The surface this binder covers runs along two helices of the target, across the adjoining loops and onto several strands, mixing charged and small polar side chains with hydrophobic patches. The target is a ribosomal protein S18 acetylase RimI-like enzyme from Planococcaceae, and the binder is a 65-residue helical minibinder. Every structure and binding outcome here is computed, not measured.

Target sequence: MKVTLEKAYEEDTLSLFDMQRRAFLPLLEKYQDYETSPATEPIERFYSKISSRQNDFFKILADGMLAGGICVERKGDKRFRISPLFVLPEFQGLGIAQETIRLTELIFSEAELWELSTLLEEQGNCYLYEKMGYVKIGVNKKLTMWATLVYYQKAVST

Starting binder: MTIKELLKLIKKLGLEEEREELKKEGITDENLIRFIELMKKINPKKSIKSAIKALVKANKKENPY

Co-folded model of the target and the binder:
Amino acid sequence: MKVTLEKAYEEDTLSLFDMQRRAFLPLLEKYQDYETSPATEPIERFYSKISSRQNDFFKILADGMLAGGICVERKGDKRFRISPLFVLPEFQGLGIAQETIRLTELIFSEAELWELSTLLEEQGNCYLYEKMGYVKIGVNKKLTMWATLVYYQKAVST
Amino acid sequence: MTIKELLKLIKKLGLEEEREELKKEGITDENLIRFIELMKKINPKKSIKSAIKALVKANKKENPY
């Protein structure tokens, strides 16, 4: 399955907002993280991510089909943050997220540090990031009785 | 809406600081115009002042994941 990234723009706001909500709704039901889940993100925050010059939001295409999204935030000093990365449920388990991370790191080849956070209890996601060279940092943050936020970094040397 | 009309609206609503904050975070006047138009379409009962303040608040908050 061929994965490509296509830059998203403001005209993509509503479709990507709906897609993000749909992709994260199962996790929201499982973890009940109503204050932090991308499934409950206000449209205003989503709009600010897609429109800000500090971010690059991409559509993830699998064999030309819209399969998810990834947003890359510029933190300064060649530091970049992934928030969020999502793949629609019907496209999960096909290696799309892994290939997306690989392509993203190639596109932003100037990056010296990658940052992200994810749910500790989603072991498959944690395994994926660790496979890609990300390491856990700092102290975990309890979000709910069922959800724990874990922080990852990947240093990219010259 | 034109940028001139936006600036009149911003002044009328007392949102000059909010506009400057959004610009510092990379939200241009053109982006703000399109945001206002979007919000009128999808949530016409929400005031423009409330929507812009929500945008400023949301732009300051980092998503956990």

At the start, binder loop residue I27 rests against target S48 and S52, helices 3 and 4 lie along the target's helices, and the tail, ending in Y65, reaches the loops and strands. Replacements always refer to the binder, and each variant is compared with the parent, the best design so far.

The first variant combines I27Y, K61E, E62D and N63E, and is predicted to weaken binding. In the parent's tail, E62 forms a salt bridge with target R81, and N63 hydrogen-bonds to target E41 and R45. Extra negative charge near target E35 and E41 may be unfavorable, but the variant cannot be placed reliably enough to tell.

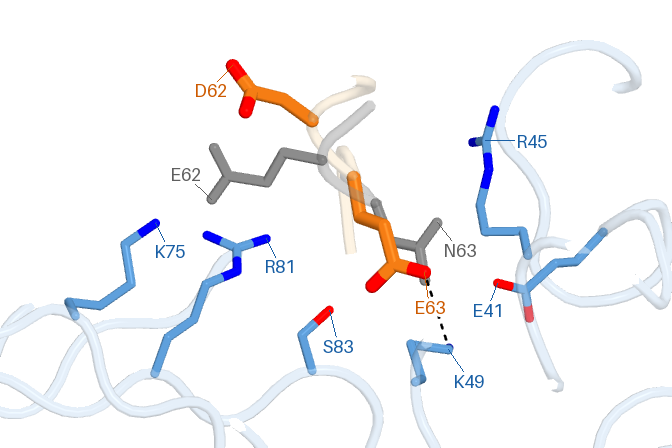
N63E and E62D near target E41, R45 and R81, with old side chains in gray, new ones in orange and target residues in blue. Each close-up shows one of several predicted models, with close polar atoms joined by dashes; some don't hold up in repeat predictions, and the text doesn't count them.

With I27M, M39F, K40I and N63P, computed binding goes down. The parent's M39 and K40, on helix 3, have little contact with the target. Proline cannot reproduce the side-chain hydrogen bonds of binder N63, though with the binding geometry uncertain, no single replacement can be blamed.

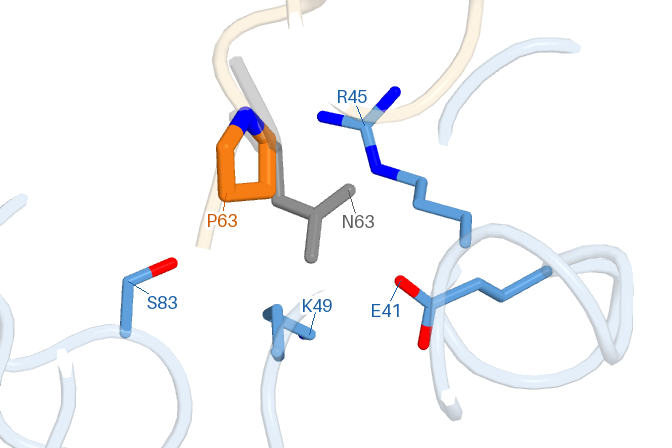
N63P with target E41, R45, K49 and S83.

I27Q alone leaves predicted binding about the same. Glutamine hydrogen-bonds to target S51 and the backbone of S48, while binder N31 loses its hydrogen bond to target E10. The new polar contacts may only repay such losses and the cost of taking an amide out of water.

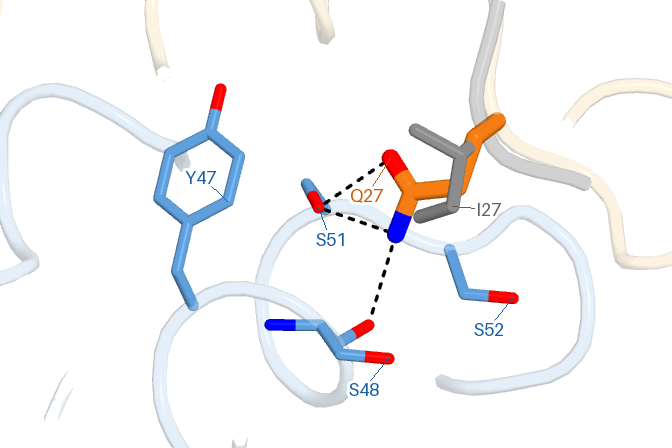
I27Q beside target Y47, S48, S51 and S52.

I27L is predicted to strengthen binding greatly. Leucine keeps isoleucine's contacts with target S48 and S52 and adds S51, which binder N31 stops packing against. The two side chains are the same size, so moving the branch farther from the backbone probably gives a better fit to this helix end. This variant becomes the parent.

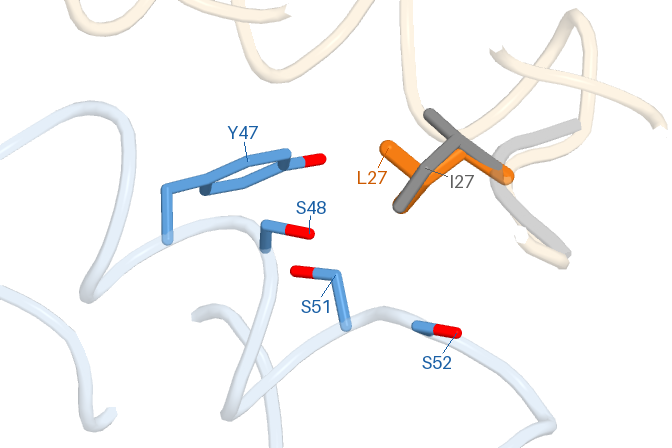
I27L beside target Y47, S48, S51 and S52.

Together, G26K, R34L, N59D and E62L are predicted to diminish binding sharply. The leucines remove the salt bridges from binder R34 to target E10 and from binder E62 to target R81. The other replacements alter residues that hydrogen-bond to target R53 and S48. Any of these could matter, and no dependable model of the complex emerges.

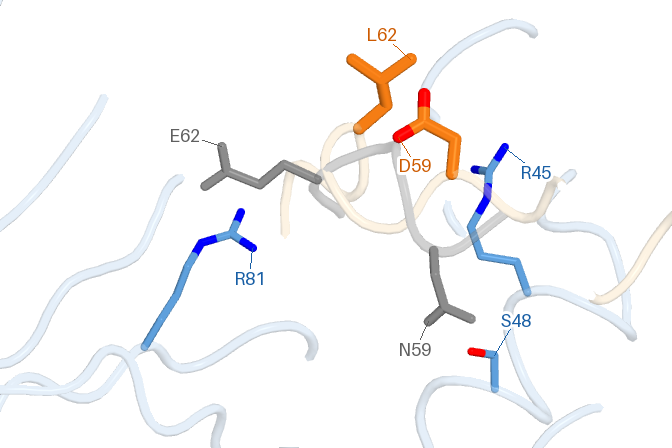
E62L and N59D with target R45, S48 and R81.

Computed binding falls steeply with E18L, L27M, K46E and P64K. The variant's placement is unresolved, but the parent offers clues. Binder K46 pairs with target E44, so reversing its charge could turn attraction into repulsion, and losing P64 may loosen the tail where it meets target T36 and S117.

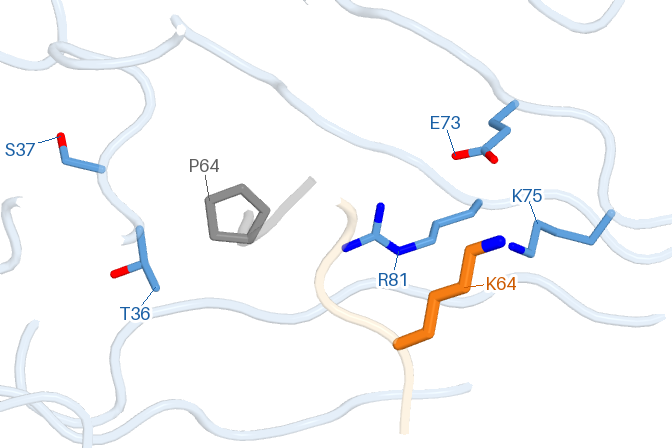
P64K, laid onto the earlier design's pose, near target T36, E73, K75 and R81.

N31Q, on helix 3, is predicted to weaken binding. The residue keeps its hydrogen bonds to target E10 and Y47, and the longer amide also reaches the backbone of target S51. However, binder K24, E25 and G26 lose their backbone hydrogen bonds to target Q54, S52 and R53, which may outweigh the local gain.

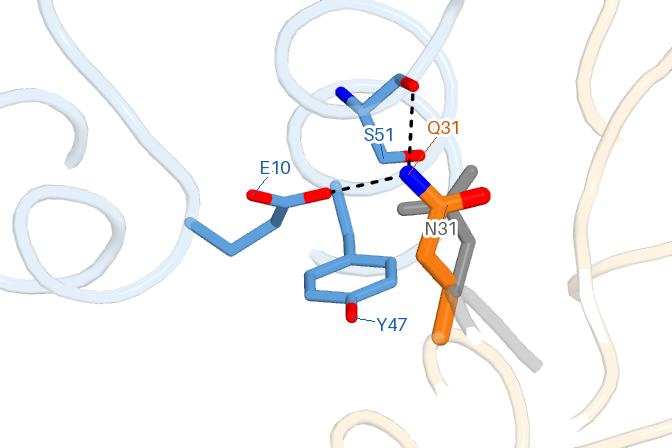
N31Q among target E10, Y47 and S51.

In the tail, N63F is predicted to boost binding substantially. The parent's asparagine touches target K49 and bonds through its backbone to target R81. Phenylalanine instead lies across target T36, S37, T40, E41, P42 and R45. Even polar residues offer carbon surfaces, and a broad ring seems well suited to covering them. F63 joins L27 in the parent.

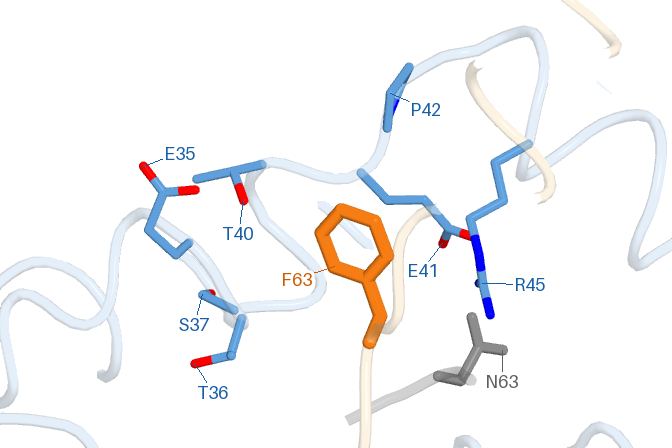
N63F with target T36, S37, T40, E41, P42 and R45.

Combining R34M, I42V, A58T and P64Y sends computed binding far down. Binder M34 still touches target E10 but cannot form a salt bridge, and V42 no longer reaches target I43. Binder Y64 gains target K141 and L143 but gives up proline's backbone hydrogen bonds to target R81 and S117. The lost polar contacts are plausible causes, though none is isolated.

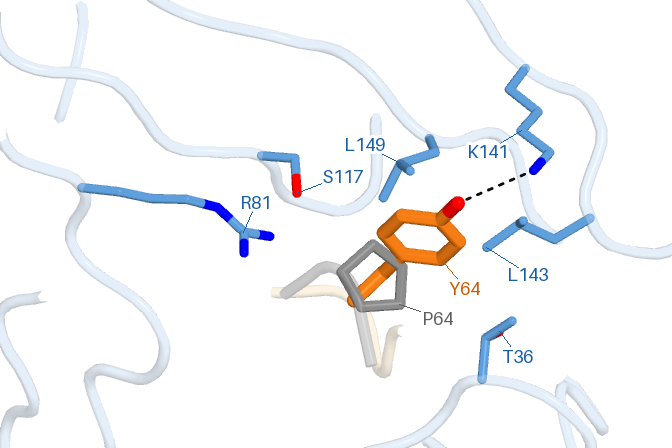
P64Y with target T36, R81, S117, K141, L143 and L149.

The variant carrying I10F, E25N, I42Q and F63P is predicted to weaken binding markedly. Binder F10 makes no lasting contact, N25 keeps the backbone bond to target S52, and Q42 loses target I43. The largest contact change is at binder position 63, where proline retains only target R45 from the ring's packing surface, making it the likeliest contributor.

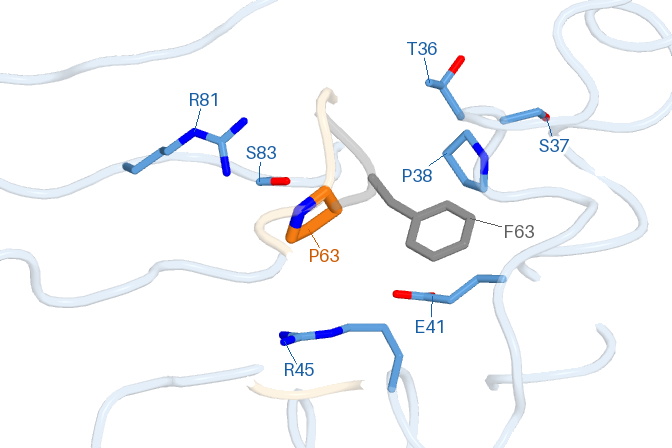
F63P near target T36, S37, E41, R45 and R81.

With I42L on helix 3, computed binding is essentially unchanged. Leucine stays against target L14 and loses I43, suggesting that the I43 contact is dispensable and does not by itself explain the preceding two outcomes. The parent keeps I42.

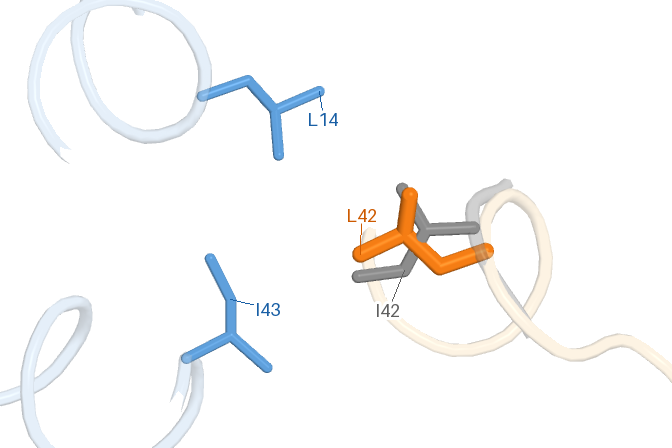
I42L beside target L14 and I43.

G26F, L55F, A58S and F63L together are predicted to diminish binding greatly. In the parent, G26 pairs backbone to backbone with target R53, while L55 and A58 on helix 4 sit against target E44. Bulky rings could crowd these sites just as the tail loses its own ring, but the modelled arrangement is too uncertain to confirm this.

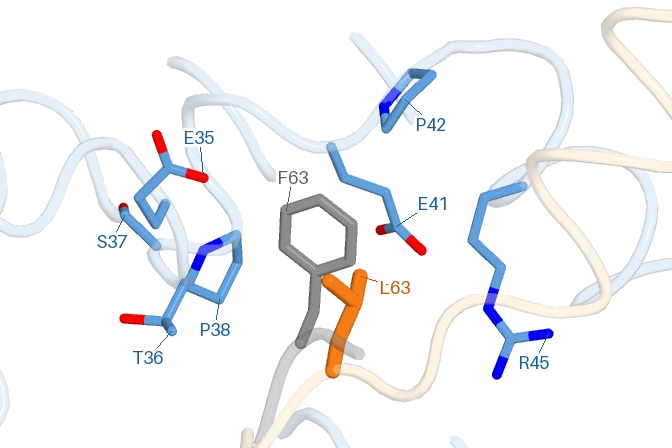
F63L near target T36, S37, P38, E41, P42 and R45.

For E25N, L27M, F63P and P64F, computed binding drops a long way, and the binder has no well-defined position on the target. The set removes both L27 and F63, each favorable when introduced alone, and shifts the tail's proline by one residue. Lost packing and an altered tail shape are both reasonable guesses.

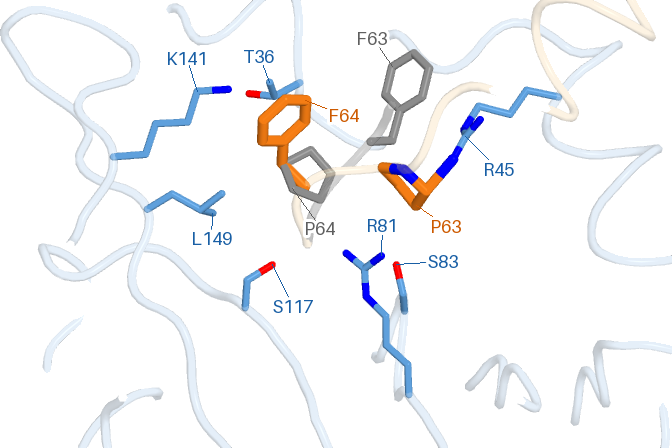
P64F and F63P with target T36, R45, R81, S117 and L149.

L27A by itself is predicted to weaken binding severely. A methyl group is unlikely to span target S48, S51 and S52 as leucine does. That this one truncation leaves no trustworthy bound structure suggests that binder position 27 acts as an anchor.

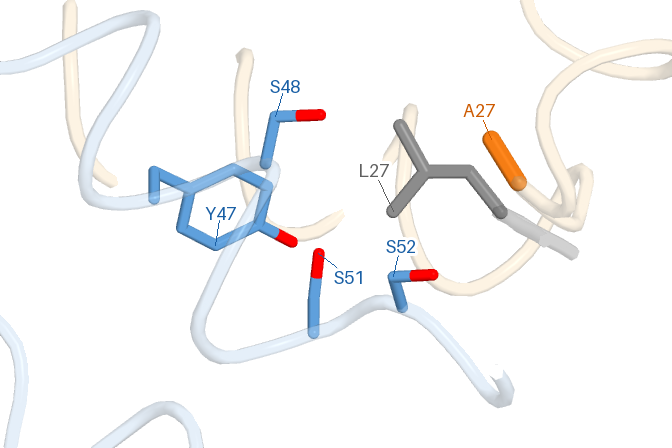
L27A beside target Y47, S48, S51 and S52.

When F63L is made alone, computed binding goes down sharply. Leucine keeps target E41 and R45 and gains a backbone bond to target R81, but loses target T36, S37, T40 and P42. Hydrophobicity is apparently not enough here, as covering this loop seems to take the breadth of a ring.

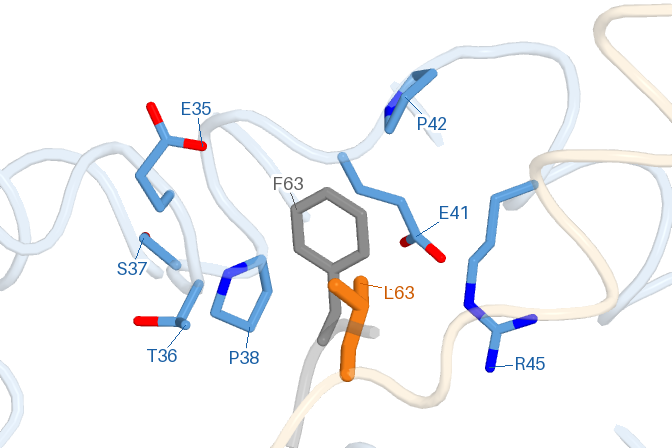
F63L with target T36, S37, T40, E41, P42 and R45.

At the C terminus, Y65V is predicted to diminish binding heavily. Tyrosine nestles among target F24, S37, P38, L119 and L149 and hydrogen-bonds to target D33. Valine only grazes this pocket and has no hydroxyl, so lost packing and the lost hydrogen bond could both contribute.

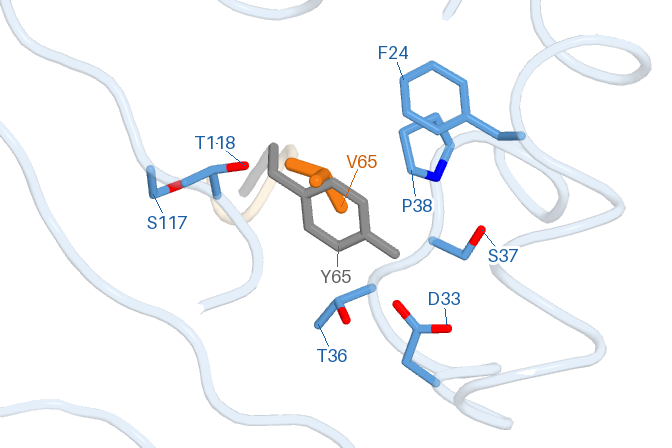
Y65V with target F24, D33, S37 and P38.

N59S, on helix 4, brings a large fall in computed binding. Asparagine hydrogen-bonds to target S48, which the shorter serine hardly reaches. Binder F63 also loses contact with target T40, so the asparagine may help position the tail.

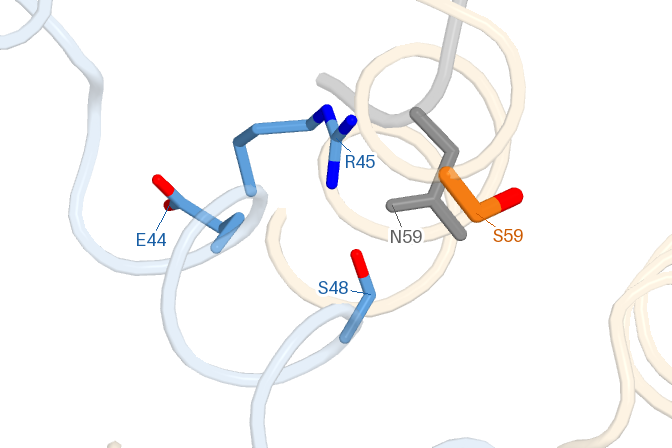
N59S near target E44, R45 and S48.

The combination of L22F, N31Q, R34K and F63Y is predicted to strengthen binding. Binder K34 forms salt bridges with target E10 and E11, where arginine reaches only E10. Binder Y63 covers the same residues as phenylalanine, and F22 has no steady target contact. Binder Q31 trades target E10 for S51, and this time the backbone bonds from binder residues 24 to 26 survive. Since N31Q alone is unfavorable, either its effect depends on context or the others outweigh it. All four are carried forward, with the credit unassigned.

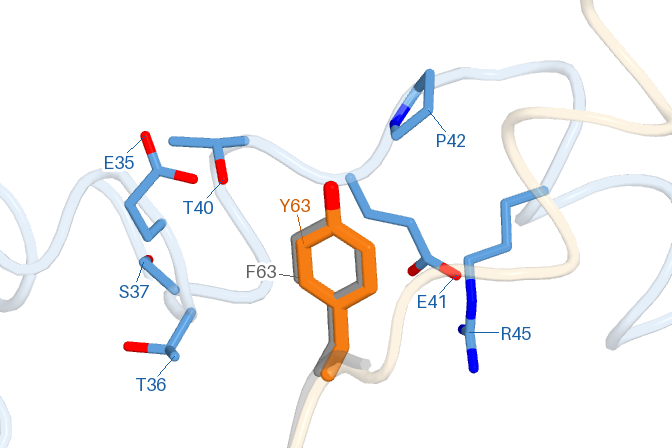
F63Y with target T36, S37, T40, E41, P42 and R45.

That variant is the best overall. It differs from the start by L22F, I27L, N31Q, R34K and N63Y, with far stronger predicted binding and a confidently modelled interface.

Final binder: MTIKELLKLIKKLGLEEEREEFKKEGLTDEQLIKFIELMKKINPKKSIKSAIKALVKANKKEYPY

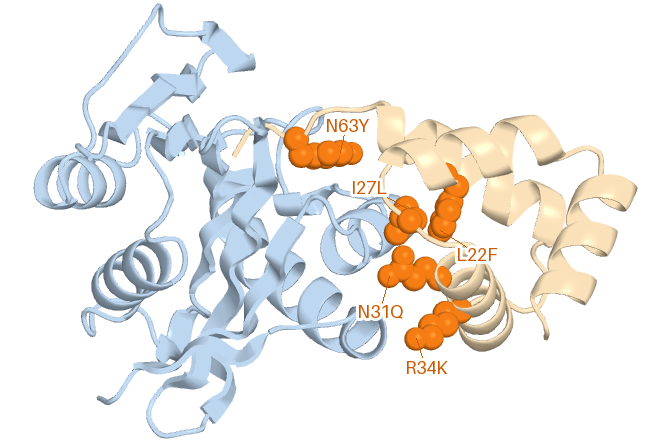
The final complex, with the target in pale blue, the binder in pale orange and side chains that differ from the start as orange spheres.

Against this target, the predictions most clearly favor four binder features: leucine at 27 against target S48, S51 and S52; phenylalanine or tyrosine at 63 across the target's T36 to R45 stretch; tyrosine at 65 reaching target F24 and D33; and asparagine at 59 bonding to target S48. Binder position 42 accepts either isoleucine or leucine against target L14.

With less certainty, because the evidence comes from combined replacements, they favor positive charges at binder positions 34 and 46 facing target E10 and E44, glutamate at 62 facing target R81, and keeping binder G26 and P64 with their backbone hydrogen bonds. They argue against shrinking the side chains at binder positions 27, 59, 63 or 65, removing or reversing the paired charges, and gaining one hydrogen bond at the expense of the neighboring backbone contacts.